Interviewer: What is the target, and where does the binder sit?

Designer: It is a putative ribonuclease P 14 subunit from Ixodidae, the hard ticks. A 75-residue minibinder lays two helices across a largely hydrophobic site formed by target helices, strands and loops.

Interviewer: The target sequence is: MANPKNNFHIVCRPQYVYMDASLNFEEPQEDIDASIFKFVIVQALKKLFGEVGASVTVDVLRFRESDLRAYLRVRSSNLVRLWSSLTLASSYNGKPCFFRIYKVKLLLQPF

The starting binder is: KMSPEELEKRRRKRFGKMIKILEKMQEGQEKIFALAKEKGLSVSEIAKEKAELPEKHFGELLELELEEALDKAAQ

Folding the sequences together gives this model.
Amino acid sequence: MANPKNNFHIVCRPQYVYMDASLNFEEPQEDIDASIFKFVIVQALKKLFGEVGASVTVDVLRFRESDLRAYLRVRSSNLVRLWSSLTLASSYNGKPCFFRIYKVKLLLQPF
Amino acid sequence: KMSPEELEKRRRKRFGKMIKILEKMQEGQEKIFALAKEKGLSVSEIAKEKAELPEKHFGELLELELEEALDKAAQ
Repeated sequence: MANPKNNFHIVCRPQYVYMDASLNFEEPQEDIDASIFKFVIVQALKKLFGEVGASVTVDVLRFRESDLRAYLRVRSSNLVRLWSSLTLASSYNGKPCFFRIYKVKLLLQPF
Repeated sequence: KMSPEELEKRRRKRFGKMIKILEKMQEGQEKIFALAKEKGLSVSEIAKEKAELPEKHFGELLELELEEALDKAAQ
């Protein structure tokens, strides 16, 4: 690496990215655990990107059942797929829903 | 063809472009949430508004993802 400081606004691409996100339904949903929460995310990815989306590894961390909120860990190469899929998701099993993204943590990006 | 340094610089520049596009889409979402709070929109109405965010931004993201994939295949 001859000159690592030539990148102006993004110095390097981190290995992992963390997203703070919640899943929102009109009516309280019973018994959504971390596995079902992840399944909703995978279905959103698959709807937008097909089998490429279904193959994205998403780690669901610190899942909170009361408000269906978690930290999501994804490789930086899949951040765009995950972020756009959560942004555009509008339903699950015929029930209207949406994700709200509160924070995206890029470890080497200034806060 | 390209040196590893040139490929890495190209990757970082492309990642920066993708992040800027996603930030614009996030700004659009925050406007939808603000409107939802003001007018008492339902989850269904919020989901519909979010799904109608500009297709142009998504098209730009897909083009950049394709570029990344082609660069990887050329290595």

What kind of evidence do we have?

Designer: All structures and outcomes here are computed predictions, untested by experiment. Each variant is compared with the parent, the best design so far.

Interviewer: Does the binder variant with R12D and E65L retain less affinity than the parent?

Designer: No, it is predicted to hold far more, and becomes the parent. Binder position 65 trades a salt bridge with target R81 for packing against F49, still touching V80. Position 12 loses a hydrogen bond to target V11's backbone. Leucine plausibly suits that greasy patch, though either substitution could contribute.

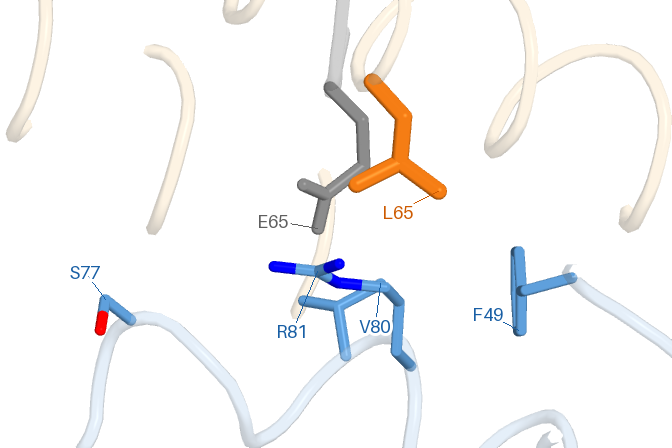
E65L beside target F49, S77, V80 and R81, with the old side chain gray, the new orange and target residues blue. Dashes in these pictures mark polar contacts in a single prediction; the text goes by what most predictions agree on, which may be fewer bonds.

Interviewer: Say whether E23M with P54G raises binding.

Designer: It does in the prediction, so both carry forward. Binder position 23 grazes target W83 either way, while G54 newly brushes target T87 and L88. Removing proline may relax the second helix, but these faint contacts explain little.

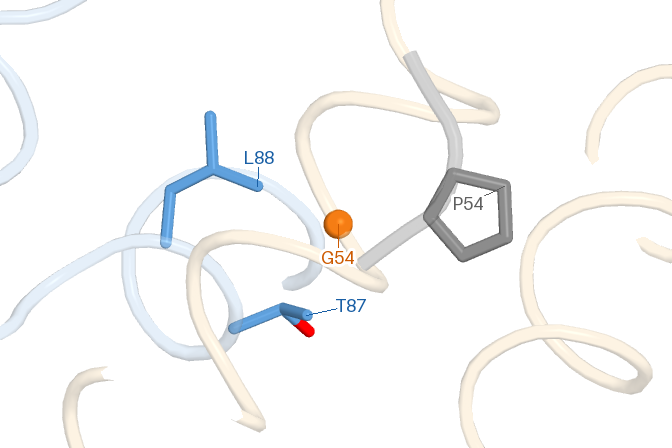
P54G near target T87 and L88, with the old binder overlaid on the new pose.

Interviewer: I'm thinking about E5A with F58L. Worth it?

Designer: Not for binding; little change is expected, and the parent stays. Binder position 5 lies off the interface. The smaller L58 loses target F49 and S84 but keeps L48 and L88, which apparently suffices.

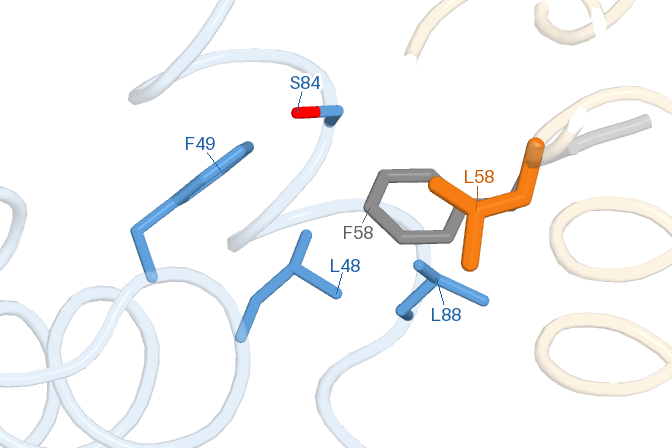
F58L among target L48, F49, S84 and L88.

Interviewer: Does the E8K, V43P variant retain less affinity?

Designer: Yes, less is predicted. Binder position 8 makes no lasting contact. Proline at 43, lacking an amide hydrogen, loses the backbone hydrogen bond to target E26, along with packing against P96 and C97. That is the likely cost, despite a new bond from binder S44 to target E26.

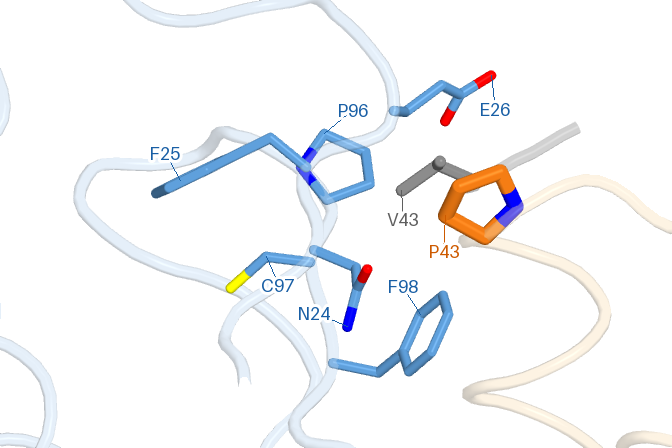
V43P beside target F25, E26, P96, C97 and F98.

Interviewer: Tell me whether F33M with L35E raises binding.

Designer: It doesn't; predicted binding falls. Binder M33 still meets target F98 and R100, and position 35 stays off the interface. However, binder E30 loses its salt bridge to target R100, and binder K50 its bond to target T87's backbone. Either substitution might unsettle that region.

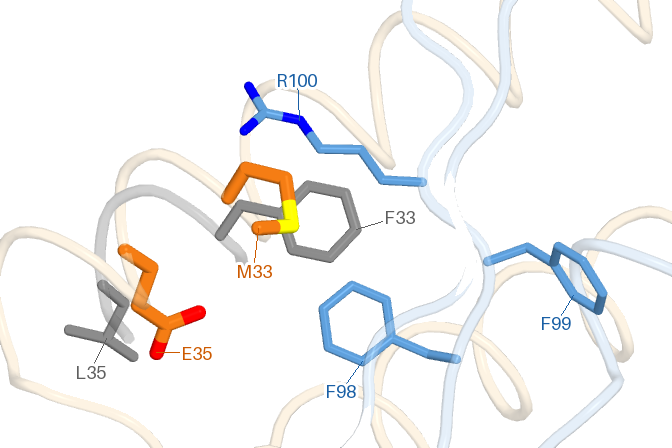
F33M and L35E with target F98, F99 and R100.

Interviewer: Would V43P with F58L be worthwhile?

Designer: Probably not; binding is predicted to drop. Both positions shed contacts, including the backbone bond to target E26. Since F58L is tolerated alongside E5A, proline is the likelier cause.

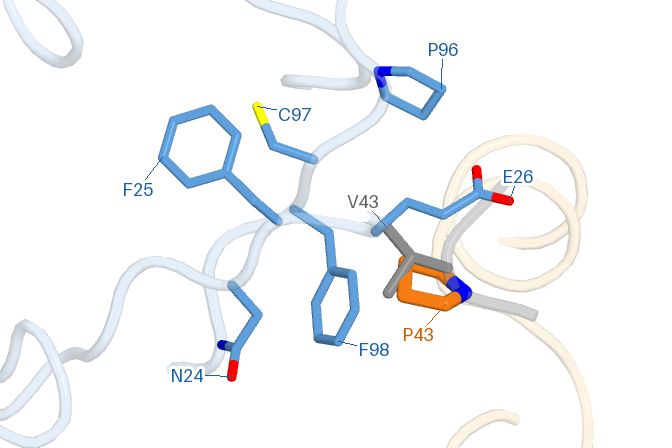
V43P near target N24, F25, E26 and P96 through F98.

Interviewer: Do E30N and L62R leave less affinity than the parent has?

Designer: No, modelled affinity is about the same. The salt bridge to target R100 and a faint touch on F49 disappear, while binder Q26 gains packing and a hydrogen bond with target W83, possibly compensating.

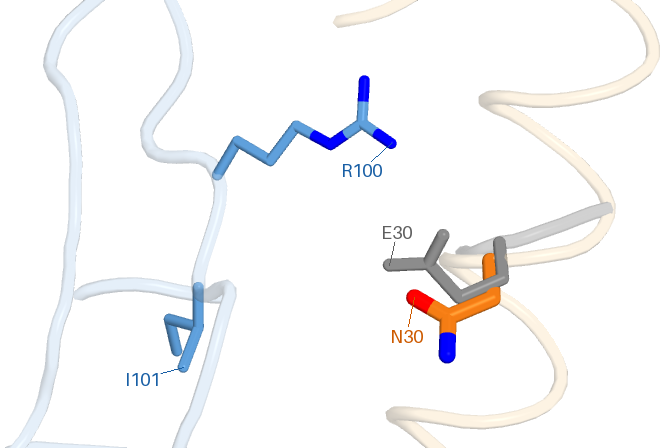
E30N beside target R100 and I101.

Interviewer: Say whether I19F with E68L raises binding.

Designer: It doesn't; it lowers predicted binding sharply. Binder position 19 goes from grazing target L79 and W83 to resting against L106, and position 68 loses its light touch on target R81. Binder L22 also leaves target S84, so the bulky ring may displace the helix, though neither substitution is isolated.

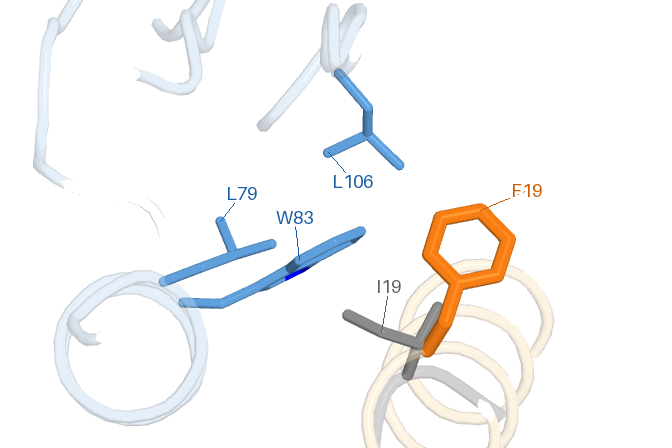
I19F with target L79, W83 and L106.

Interviewer: How about E8D with E55M. Worth it?

Designer: Not for binding, which is expected to stay level. Binder position 8 remains uninvolved, and methionine at 55 leans on target L88 as glutamate does.

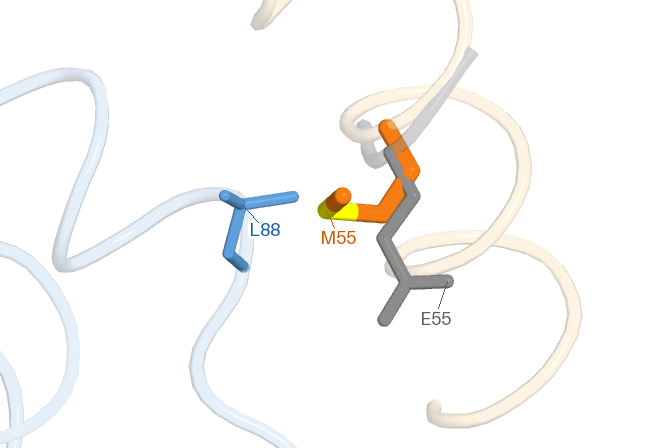
E55M beside target L88.

Interviewer: Does the Q29N, F58Y variant retain less affinity?

Designer: No, about the same is predicted. The shorter binder N29 loses the hydrogen bond to target T87. Binder Y58, like leucine there, keeps target L48 and L88 while releasing F49 and S84.

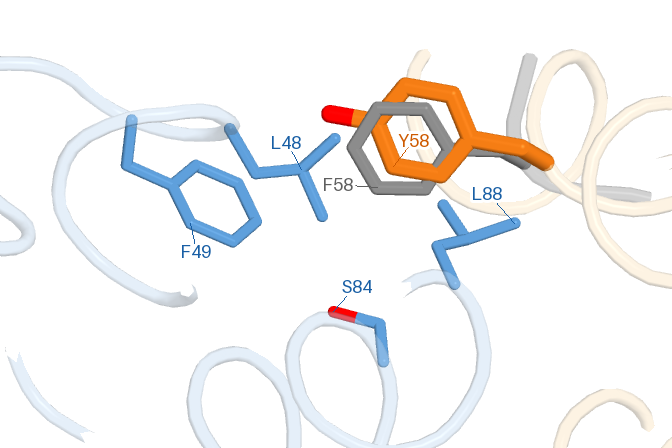
F58Y among target L48, F49, S84 and L88.

Interviewer: Do Q29H and S44F raise binding?

Designer: They don't; computed binding declines. Binder position 29 swaps its hydrogen bond with target T87 for packing, and position 44 still meets target P96. Losing that bond is tolerated with asparagine, so added bulk at either position may matter, but the contacts don't settle it.

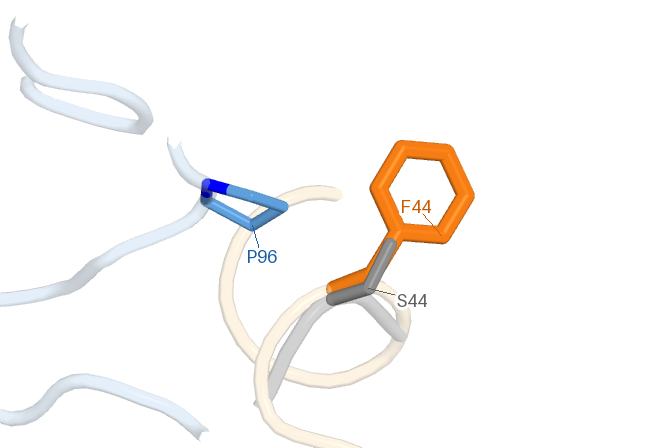
S44F beside target P96.

Interviewer: Is E8I with L22Y worth making?

Designer: Probably not; a large fall in binding is predicted. Binder position 8 stays clear, but position 22 leaves target V80 and S84 and bonds to V104's backbone. Binder K50 and F58 lose target T87 and L88, respectively. Tyrosine seems too large for leucine's place.

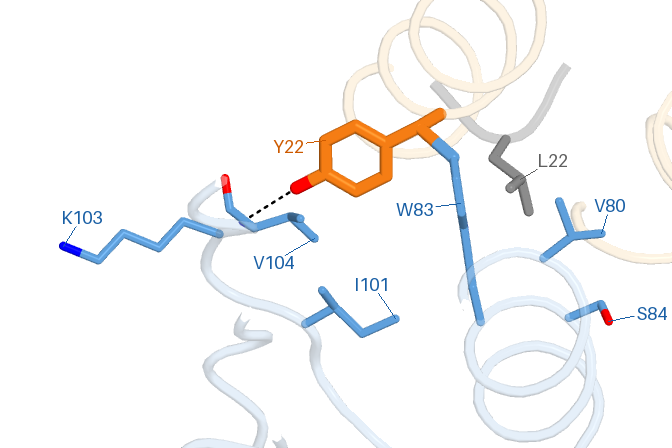
L22Y among target V80, W83, S84 and V104.

Interviewer: Does the E8T, F58H variant hold less affinity?

Designer: Yes, it is modelled to hold less. Binder T8 makes no lasting contact, and H58 keeps target L48, F49 and L88 but loses S84. Leucine and tyrosine lose that contact too, so histidine's polarity is the more plausible explanation.

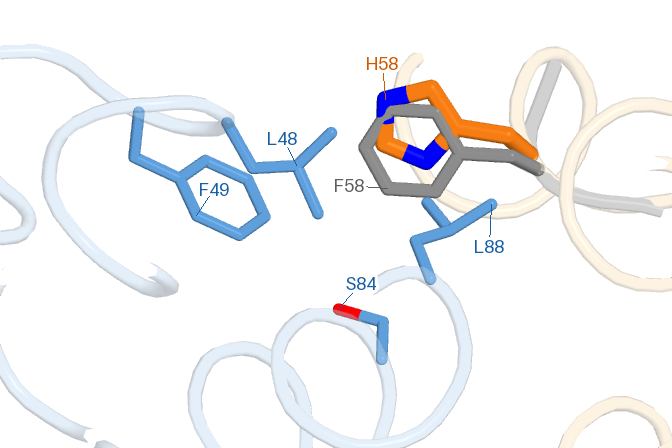
F58H among target L48, F49, S84 and L88.

Interviewer: Say whether Q26E with L65Q raises binding.

Designer: It doesn't; predicted binding drops steeply. Binder position 26 exchanges its hydrogen bond to target I101's backbone for packing against W83, and position 65 loses target F49. Glutamate lacks glutamine's side-chain donor, and glutamine is more polar than leucine, so both may hurt.

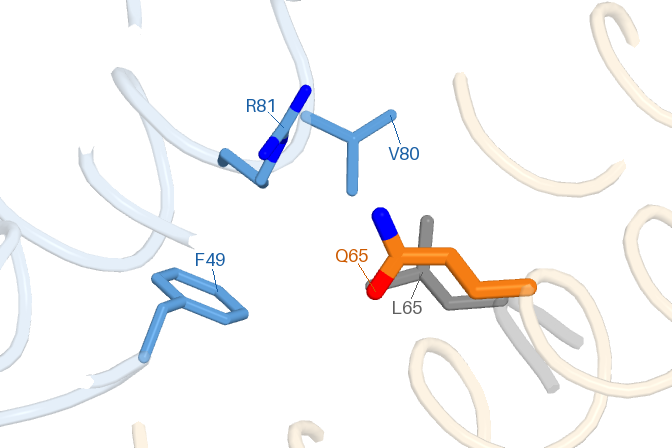
L65Q beside target F49, V80 and R81.

Interviewer: I'm considering M18K with I46V. Worth it?

Designer: Probably not; much weaker binding is expected. Binder positions 18 and 46 still meet target V80 and F98, respectively, so the contacts don't explain it. A charge against valine, or thinner cover over the aromatic ring, could be responsible.

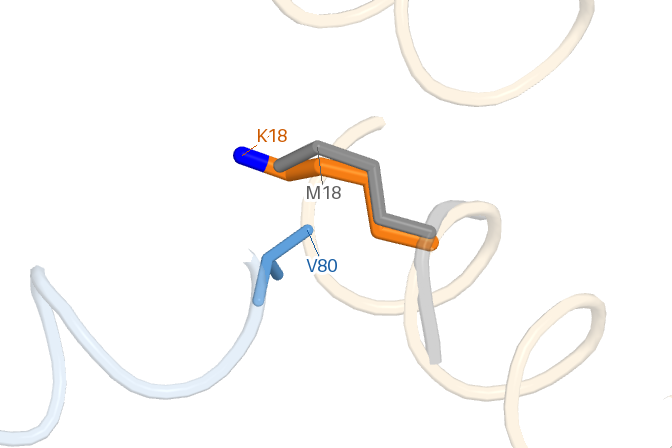
M18K beside target V80.

Interviewer: Does the S44A, E68S variant retain less affinity?

Designer: No, computed affinity is essentially unchanged. Binder A44 still sits against target P96, suggesting the hydroxyl is dispensable, and position 68 gives up only a glancing contact with target R81.

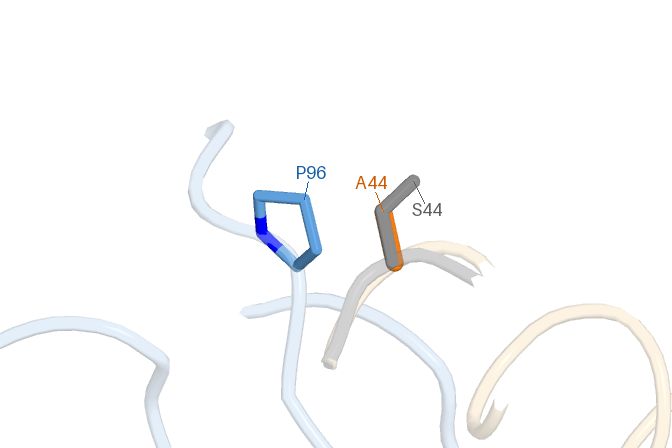
S44A beside target P96.

Interviewer: Tell me whether Q26F with L61D raises binding.

Designer: It doesn't; it lowers predicted binding. Binder F26 lies against target I101, K103 and V104 but forfeits the backbone bond. Binder D61 gains hydrogen bonds to target W83 and S84, while binder L22 loses target V80 and S84. Burying a charge and rearranging the packing may outweigh the new contacts.

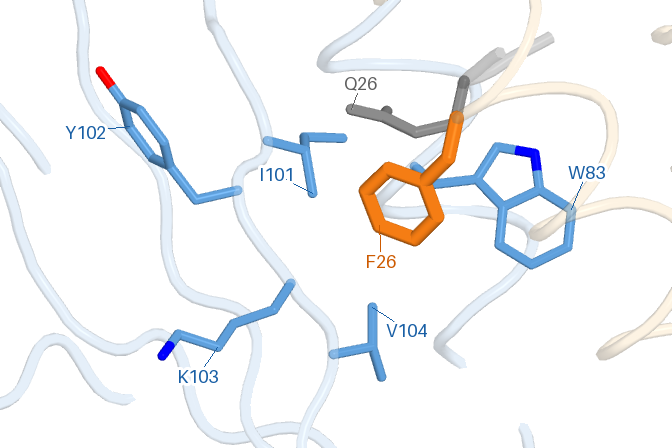
Q26F with target W83 and I101 through V104.

Interviewer: Which design is best overall?

Designer: The one carrying R12D, E23M, P54G and E65L, predicted to bind far better than the start, with a confidently modelled interface.

Its sequence is: KMSPEELEKRRDKRFGKMIKILMKMQEGQEKIFALAKEKGLSVSEIAKEKAELGEKHFGELLELLLEEALDKAAQ

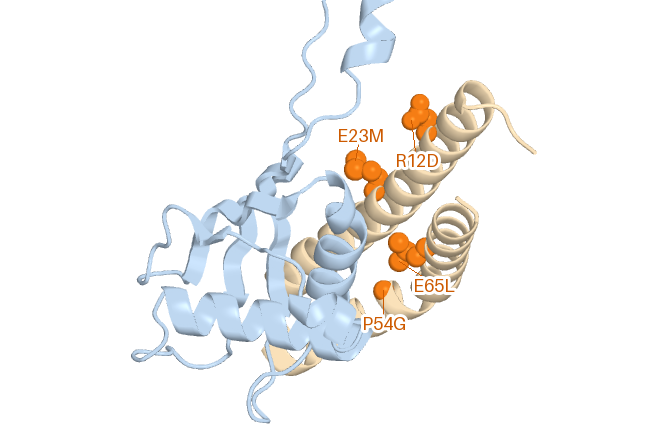
The final complex, with the target pale blue, the binder pale orange and substituted side chains as orange spheres.

Interviewer: What does this target want from a binder?

Designer: With the caution that substitutions come in pairs, the predictions favor hydrophobic binder residues M18, L22, L61 and L65 around target V80, with the last also reaching target F49. Binder position 58 accepts phenylalanine, leucine or tyrosine against target L48 and L88. Binder F33, V43 and I46 cover target F98, and a small side chain suits binder position 44.

They also favor hydrogen bonds to the target backbone from binder Q26, K50 and the backbone of V43, while binder positions 30, 55 and 62 look more forgiving. On the binder, they argue against proline at 43, bulky rings at 19 or 22, histidine at 58, and charged or polar side chains at 18, 61 or 65.